The most distinctive residue of this site was a loop tyrosine, met by side chains from two of the binder's helices. It belonged to our target, a bacterial YdhG-like domain-containing protein.

The target sequence: MSAPPRAVAAYYKALPSPQRETMLAMRERILSVIPDAVECIKYQMPTFVVEGVPLCGIMAHKRHVGYYPYSGRVLAQFPELIEKYGGTKAALHVPVDKPLPKATIAKLIRARRALG

The starting minibinder, 83 residues long: MEEEEEFELTEEQMEEIIQEMKQDIRNIFRQARQQGRPLSKEEIEEIEDLYELVKELLREISEDYEYYYNRFKRFLRRLLRRQ

Folding the sequences together gives this model.
């Protein structure tokens, strides 16, 4: 797994525990699903881009980690995830100390890619 | 400089979010204009997705989110008026 760009690495380094570990675990799982993603900071958060299209972003908050699929039509397909984790049309709220499972991340990314 | 919440963004960082969003939306309009066509259904949905993303981010990162959100709404209205 490639080292992230300096700005992205700086974002993770600045995070407190437990958000830092959870965010890094989610990064690892995201990259395992889309190993060709380009990482950048966009809208002040780590964002994963494939062929110019942002497929997701993650941001640490005081009480949760946000998973942002860059489309409200993704989370609408998964009402059970909103029921389990909480969130909005634009963000799934992940516990600060429990990263999303890789299988869940794969479903979210597949749905996002299907939208184009 | 006083930061009351360890996860709050600075005013500069929030301004950067707004400017990035504005630029992304401008690029969508510019691409359609360069091809001599109206916005596609997919492009309209992309603008709506960006709008919802900005709304969620501003609500999560700032107690003053309405100030930034209102600026964004004015930008969008102005841009749509040019269409």
């Amino acid at each position: 797994m490639s080292a992230p760009p300096r700005a992205v690495a700086a974002y993770y380094k600045a995070l407190p525990s437990p958000q830092r570990e959870t965010m890094l675990a989610m990064r690892e799982r995201i990259l395992s699903v889309i190993p060709d993603a380009v990482e950048c900071i966009k809208y002040q958060m780590p964002t994963f881009v494939v062929e110019g299209v942002p497929l997701c972003g993650i941001m640490a908050h005081k009480r949760h980690v946000g998973y942002y699929p860059y489309s409200g039509r993704v989370l609408a397909q998964f009402p059970e995830l909103i029921e389990k984790y909480g969130g909005t049309k634009a963000a799934l709220h992940v516990p600060v100390d429990k990263p999303l499972p890789k299988a869940t991340i794969a479903k979210l990314i597949r749905a996002r890619r299907a939208l184009g | 400089m006083e930061e009351e919440e360890e996860f709050e963004l600075t005013e500069e960082q929030m301004e950067e979010i707004i400017q990035e969003m504005k630029q992304d939306i401008r690029n969508i309009f510019r691409q359609a204009r360069q091809q001599g066509r109206p916005l596609s259904k997919e492009e309209i949905e992309e603008i709506e997705d960006l709008y919802e993303l900005v709304k969620e981010l501003l609500r999560e990162i700032s107690e003053d989110y309405e100030y930034y959100y209102n600026r964004f709404k004015r930008f969008l209205r102005r841009l749509l008026r040019r269409q």

Every structure and binding outcome here was predicted by computer, not measured. Binder helices 2 and 3 flanked that tyrosine, Y43. Helix 3 also ran past target Y68 and H93, while helix 1 lay near target P16 and K62.

## Trial 1: Q13T and E20I

We began on helix 2, where binder Q13 hydrogen-bonded to target Q44, and E20 to the backbone of target Y43. Predicted affinity fell below that of the starting design. Both replacements kept contact but lost those bonds, and binder F7 slipped off target A60, H61 and K62, which may have contributed.

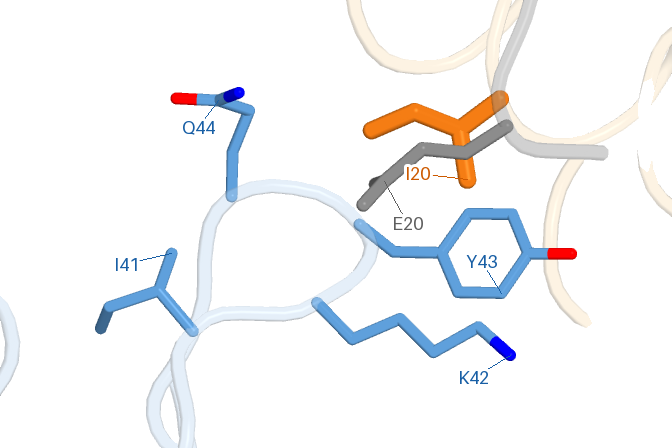
E20I is shown near target K42, Y43 and Q44, with the old side chain gray, the new one orange and the target blue. Throughout, dashed lines are the polar contacts of just the one model drawn; the text goes by what most predictions agree on, which may be fewer bonds.

## Trial 2: I17K and L50Y

Binder I17, on helix 2, and L50, on helix 3, both touched target Y43, with I17 also reaching Q44. These changes likely made a far looser binder. Y50 hydrogen-bonded to Y43, but binder Q13 lost its bond to Q44. A charge and a bulky ring may have been too much around the tyrosine.

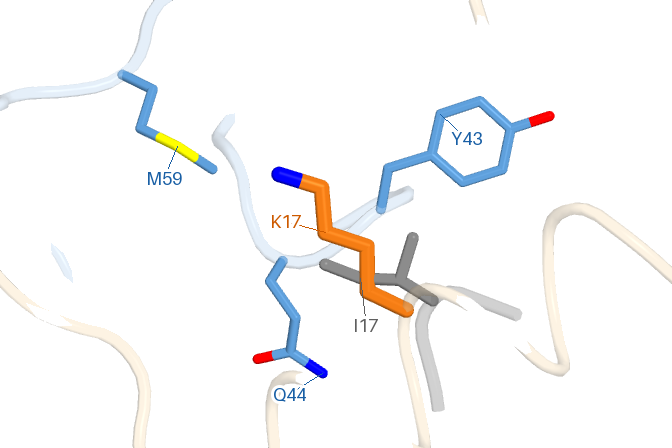
I17K is shown with target Y43, Q44 and M59.

## Trial 3: I47A and E60M

On helix 3, I47 had no lasting target contact, while E60 hydrogen-bonded to target H61, Y68 and H93. Predicted binding resembled that of the working design. M60 rested against both histidines and binder E4 paired with target K62, perhaps offsetting the lost bonds.

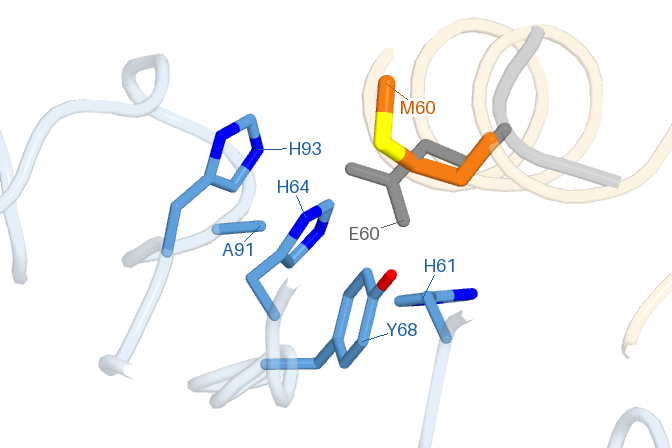
E60M is shown with target H61, Y68 and H93.

## Trial 4: E6A and Q13N

E6, on helix 1, only grazed target P16, and Q13 bonded to target Q44. Judged against the working design, the pair left predicted binding unchanged. A6 lost contact and the shorter N13 just brushed Q44, so that hydrogen bond seemed dispensable here.

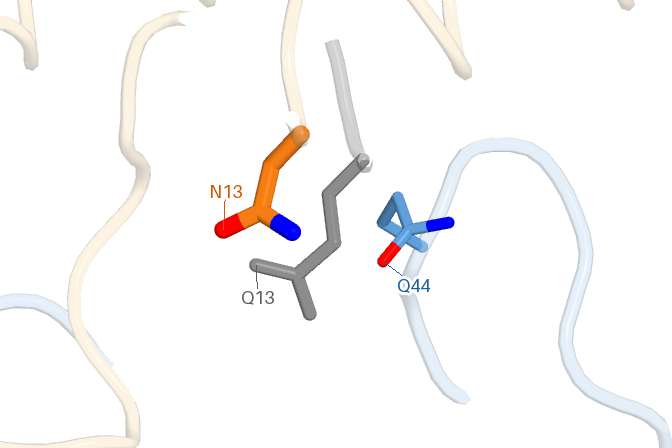
Q13N is shown beside target Q44.

## Trial 5: E20S and E56Q

E20 touched target K42 and Y43. E56, on helix 3, hydrogen-bonded to target T88 and lay against A90 and A91. The consequence for predicted binding? No real difference. Q56 preserved those contacts without a charge. S20 still touched Y43 but lost the backbone bond, suggesting that its loss alone did not explain trial 1.

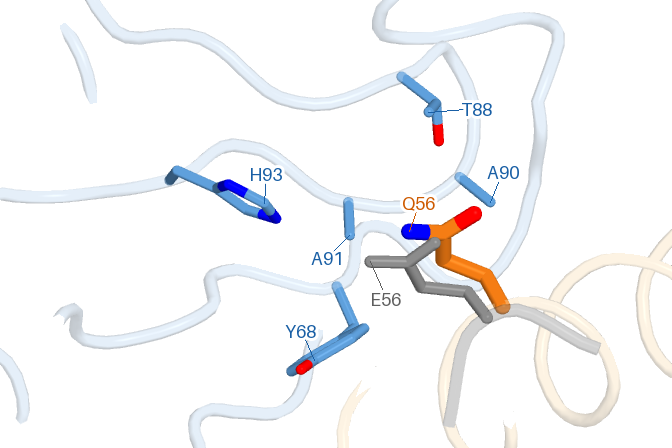
E56Q is shown with target T88, A90 and A91.

## Trial 6: E45F and E56V

Let's talk about binder E45, on helix 3, which formed a salt bridge with target R73, and E56, the partner of T88. Replacing both didn't change predicted binding. F45 lay against R73 and V56 touched only A90, so neither polar interaction appeared essential.

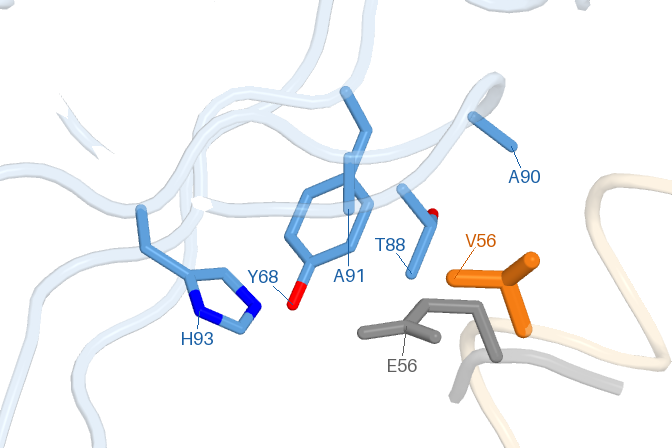
E56V is shown with target T88, A90 and A91.

## Trial 7: L50S and E56L

L50 leaned on target Y43, and E56 on the target loop around T88. The working design's predicted affinity was retained. S50 lost contact and L56 reached only A90. New contacts, including binder E4 with target K62, may have compensated.

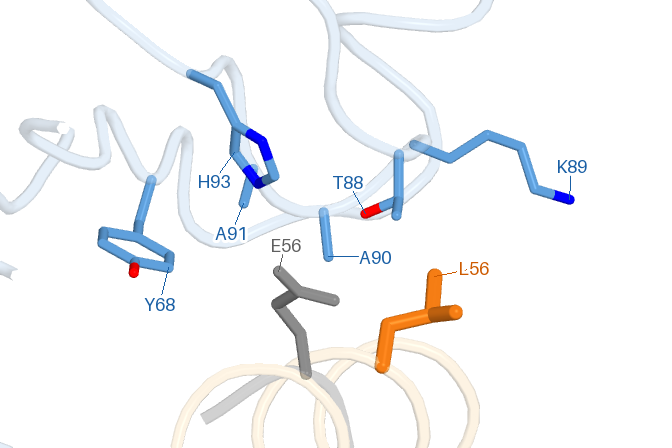
E56L is shown with target T88, K89 and A90.

## Trial 8: E45Y and E56H

Here aromatic rings replaced the binder glutamates facing target R73 and T88. The result was likely neither tighter nor looser than the working design. Y45 touched R73 without a salt bridge, and H56 kept the T88 bond. Both sites apparently had room for a ring.

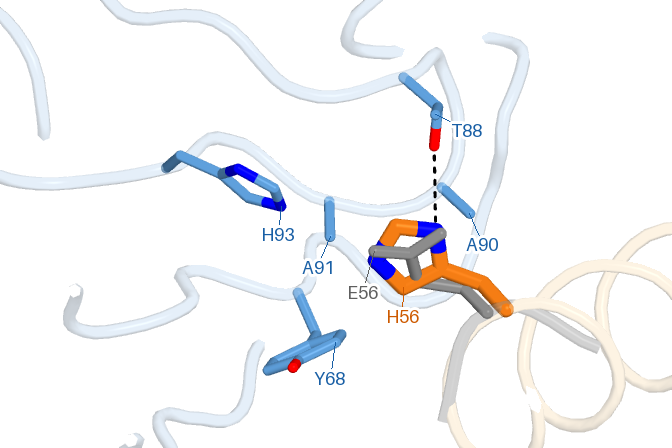
E56H is shown with target T88, A90 and A91.

## Trial 9: E5P and E56D

E5, on helix 1, had no regular target partner, while E56 bonded to target T88. Predicted binding matched that of the working design. P5 stayed clear of the target. D56 kept the T88 bond and added one to the A90 backbone but let go of A91, possibly an even trade.

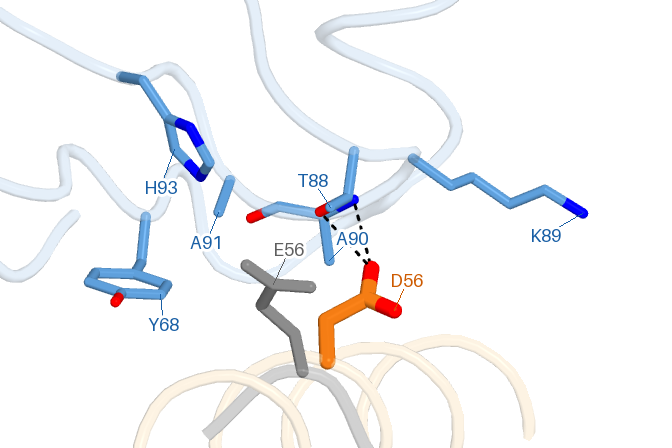
E56D is shown with target T88, A90 and A91.

## Trial 10: D24W and E56Q

D24, on helix 2, formed a salt bridge with target K42 and a hydrogen bond to Y43, while E56 held T88. Against the working design, these changes diminished predicted binding. W24 touched target Y43, P54 and Y70 but made neither polar link, and Q56 lost the T88 bond. Since E56Q was tolerated in trial 5, losing the aspartate was the likelier cause.

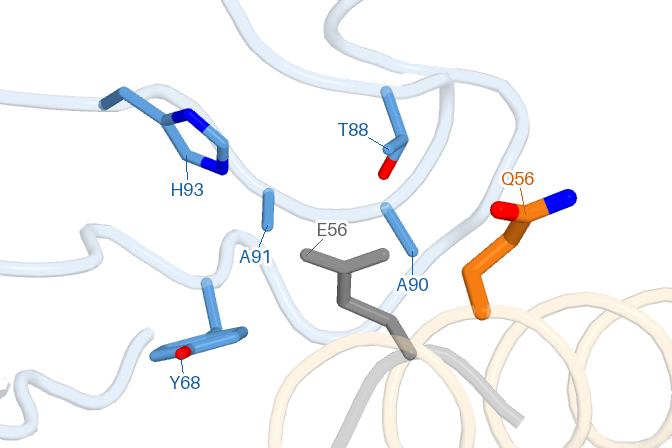
E56Q is shown with target Y68, T88 and A90.

## Trial 11: L53I and S62T

L53, on helix 3, touched target Y43, Y68 and Y70. Binder S62, in a loop, had no persistent contact. The consequence for predicted binding was a gain, and both changes entered the working design. I53 kept Y43 and Y70, T62 stayed off the target, and binder E60 gained a bond to target H64. Isoleucine's branching may have reseated the helix, though neither change was tested alone.

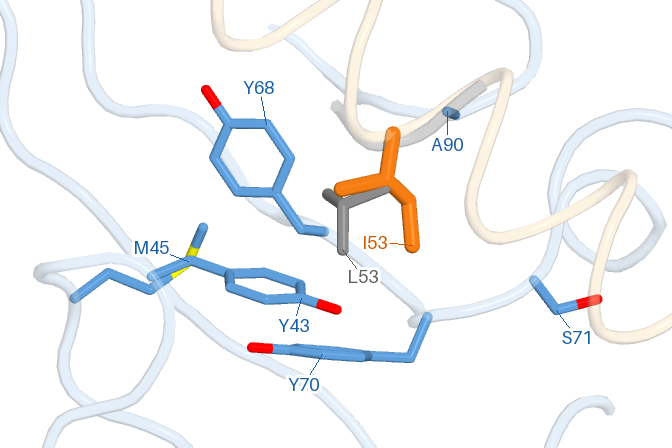
L53I is shown with target Y43, Y68 and Y70.

## Trial 12: M21L and E60M

Let's turn to M21, on helix 2, which touched target Y43, and E60, now bonded to target H61, H64, Y68 and H93. These changes left predicted binding about the same, and were not kept. L21 maintained the hydrophobic contact with Y43, and M60 lay against H61 and H64, perhaps substituting packing for hydrogen bonds.

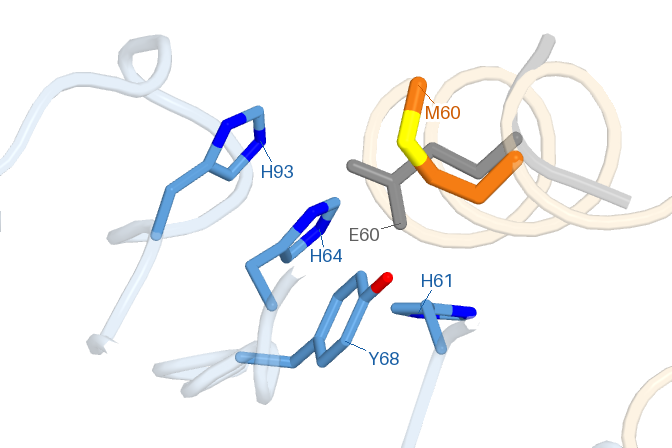
E60M is shown with target H61, H64, Y68 and H93.

## Trial 13: E52D and L57F

On helix 3, E52 touched target K89, and L57 sat among target Y43, M45, M59 and Y68. Predicted affinity improved over the working design, and both changes were carried forward. D52 formed a salt bridge with K89, while F57 met Y43, M45 and Y68. The shorter acid may have aligned better with the lysine, and the ring may have suited its aromatic neighbours. Either could have driven the gain.

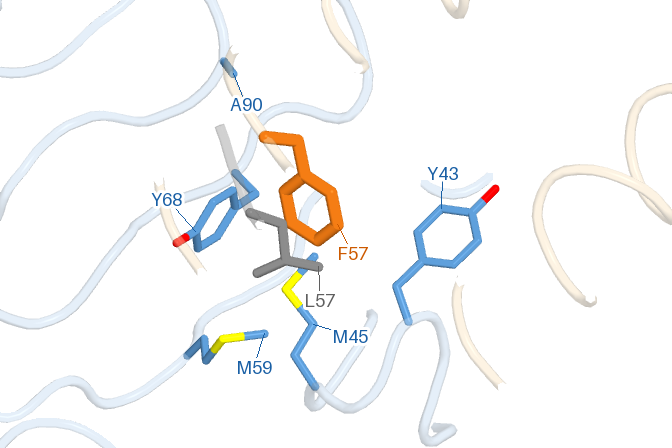
L57F is shown with target Y43, M45, M59 and Y68.

## Trial 14: Q13V and E60M

Q13 still bonded to target Q44, while E60 now bonded to target H93 and touched Y68 and A91. This pair likely made a much looser binder than the working design. V13 touched Q44 without bonding, M60 reached only H61, and binder D49 lost its bond to target S71. Weakening distant anchors together may have shifted the binder.

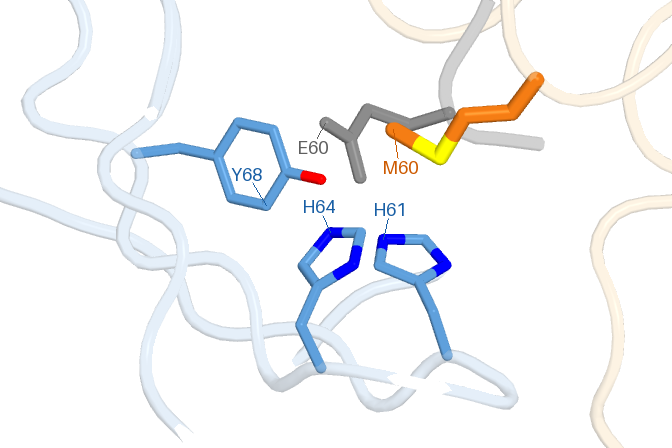
E60M is shown near target H61, H64 and Y68, with the old binder laid onto the new pose.

## Trial 15: E20Q and E60M

E20 bonded to the backbone of target Y43, and E60 to H93. Predicted binding trailed that of the working design. Q20 kept its bond, whereas M60 made broad contact but no bond to H93. Perhaps that bond mattered more in this design, since methionine had been tolerated earlier, but E20Q could also have contributed.

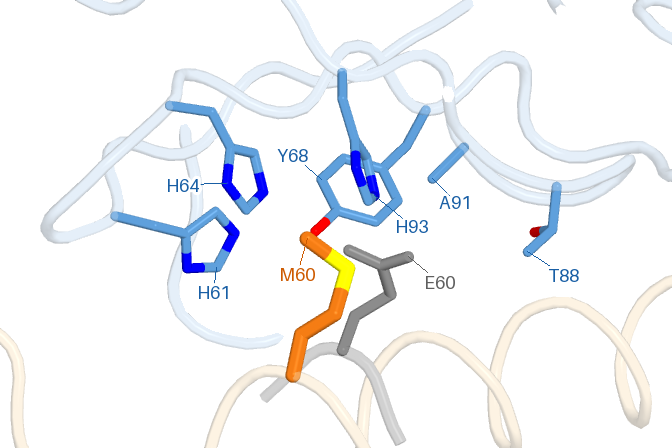
E60M is shown with target H61, H64, Y68, A91 and H93.

## Trial 16: M1Q and E5G

Binder M1 and E5, at the N-terminal end, had no lasting target contacts. Judged against the working design, replacing them brought no predicted change. Q1 and G5 also stayed off the target, which probably explained it.

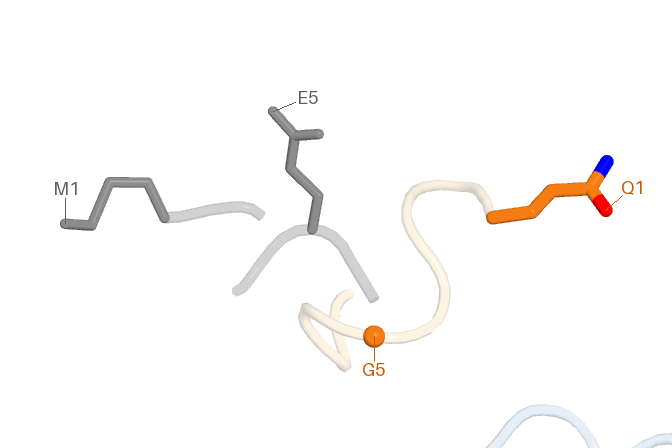
E5G and M1Q are shown with the old binder laid onto the new pose and no target residue close enough to draw.

## Trial 17: E56R and F57L

E56 by now only skimmed target T88 and A90, while F57 met Y43, M45 and Y68. The consequence for predicted binding was a loss. R56 touched A90 and A91, L57 touched only M59 and Y68, and binder D52 lost its salt bridge to target K89. The missing ring, a positive charge near that lysine, or both may have been responsible.

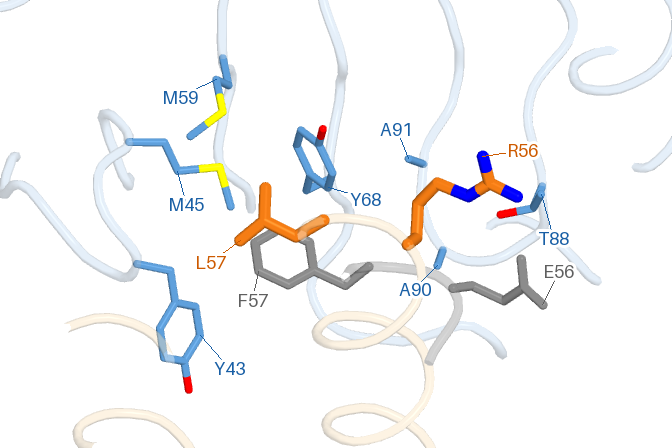
F57L and E56R are shown with target Y43, M45, M59, Y68 and A90.

## What the target wants

The best design came from trial 13 and carried E52D, L53I, L57F and S62T, with better predicted binding than the start.

Its sequence: MEEEEEFELTEEQMEEIIQEMKQDIRNIFRQARQQGRPLSKEEIEEIEDLYDIVKEFLREITEDYEYYYNRFKRFLRRLLRRQ

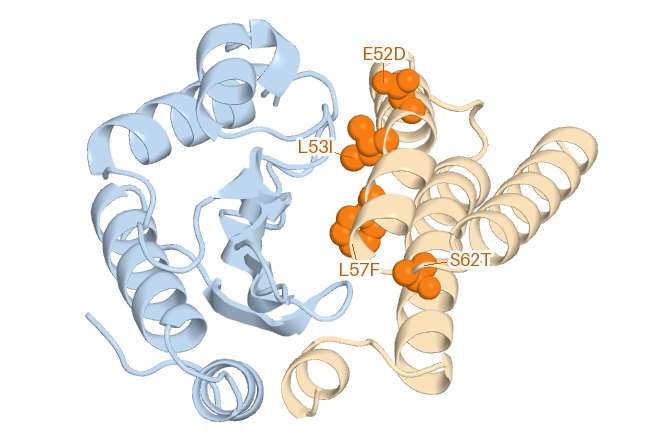
The final complex is shown with the target pale blue, the binder pale orange and the changed side chains as orange spheres.

So what did the predictions favor? Around target Y43, they favored hydrophobic side chains at binder 17 and 21, phenylalanine at 57, and isoleucine nearby at 53. Acids lined that core: binder D24 for target K42, D49 for R73, D52 for K89, and E60 for H93. Binder F7 covered the target's P16 and H61 patch, and Q13 met Q44. Binder positions 1, 5, 6 and 45 were permissive, as was 56 in the starting design.

The predictions argued against lysine at 17 with tyrosine at 50, tryptophan at 24, arginine at 56 with leucine at 57, and threonine or valine at 13. Methionine at 60 also looked risky once D52 and F57 were in place. Because changes came in pairs, these preferences remained inferences.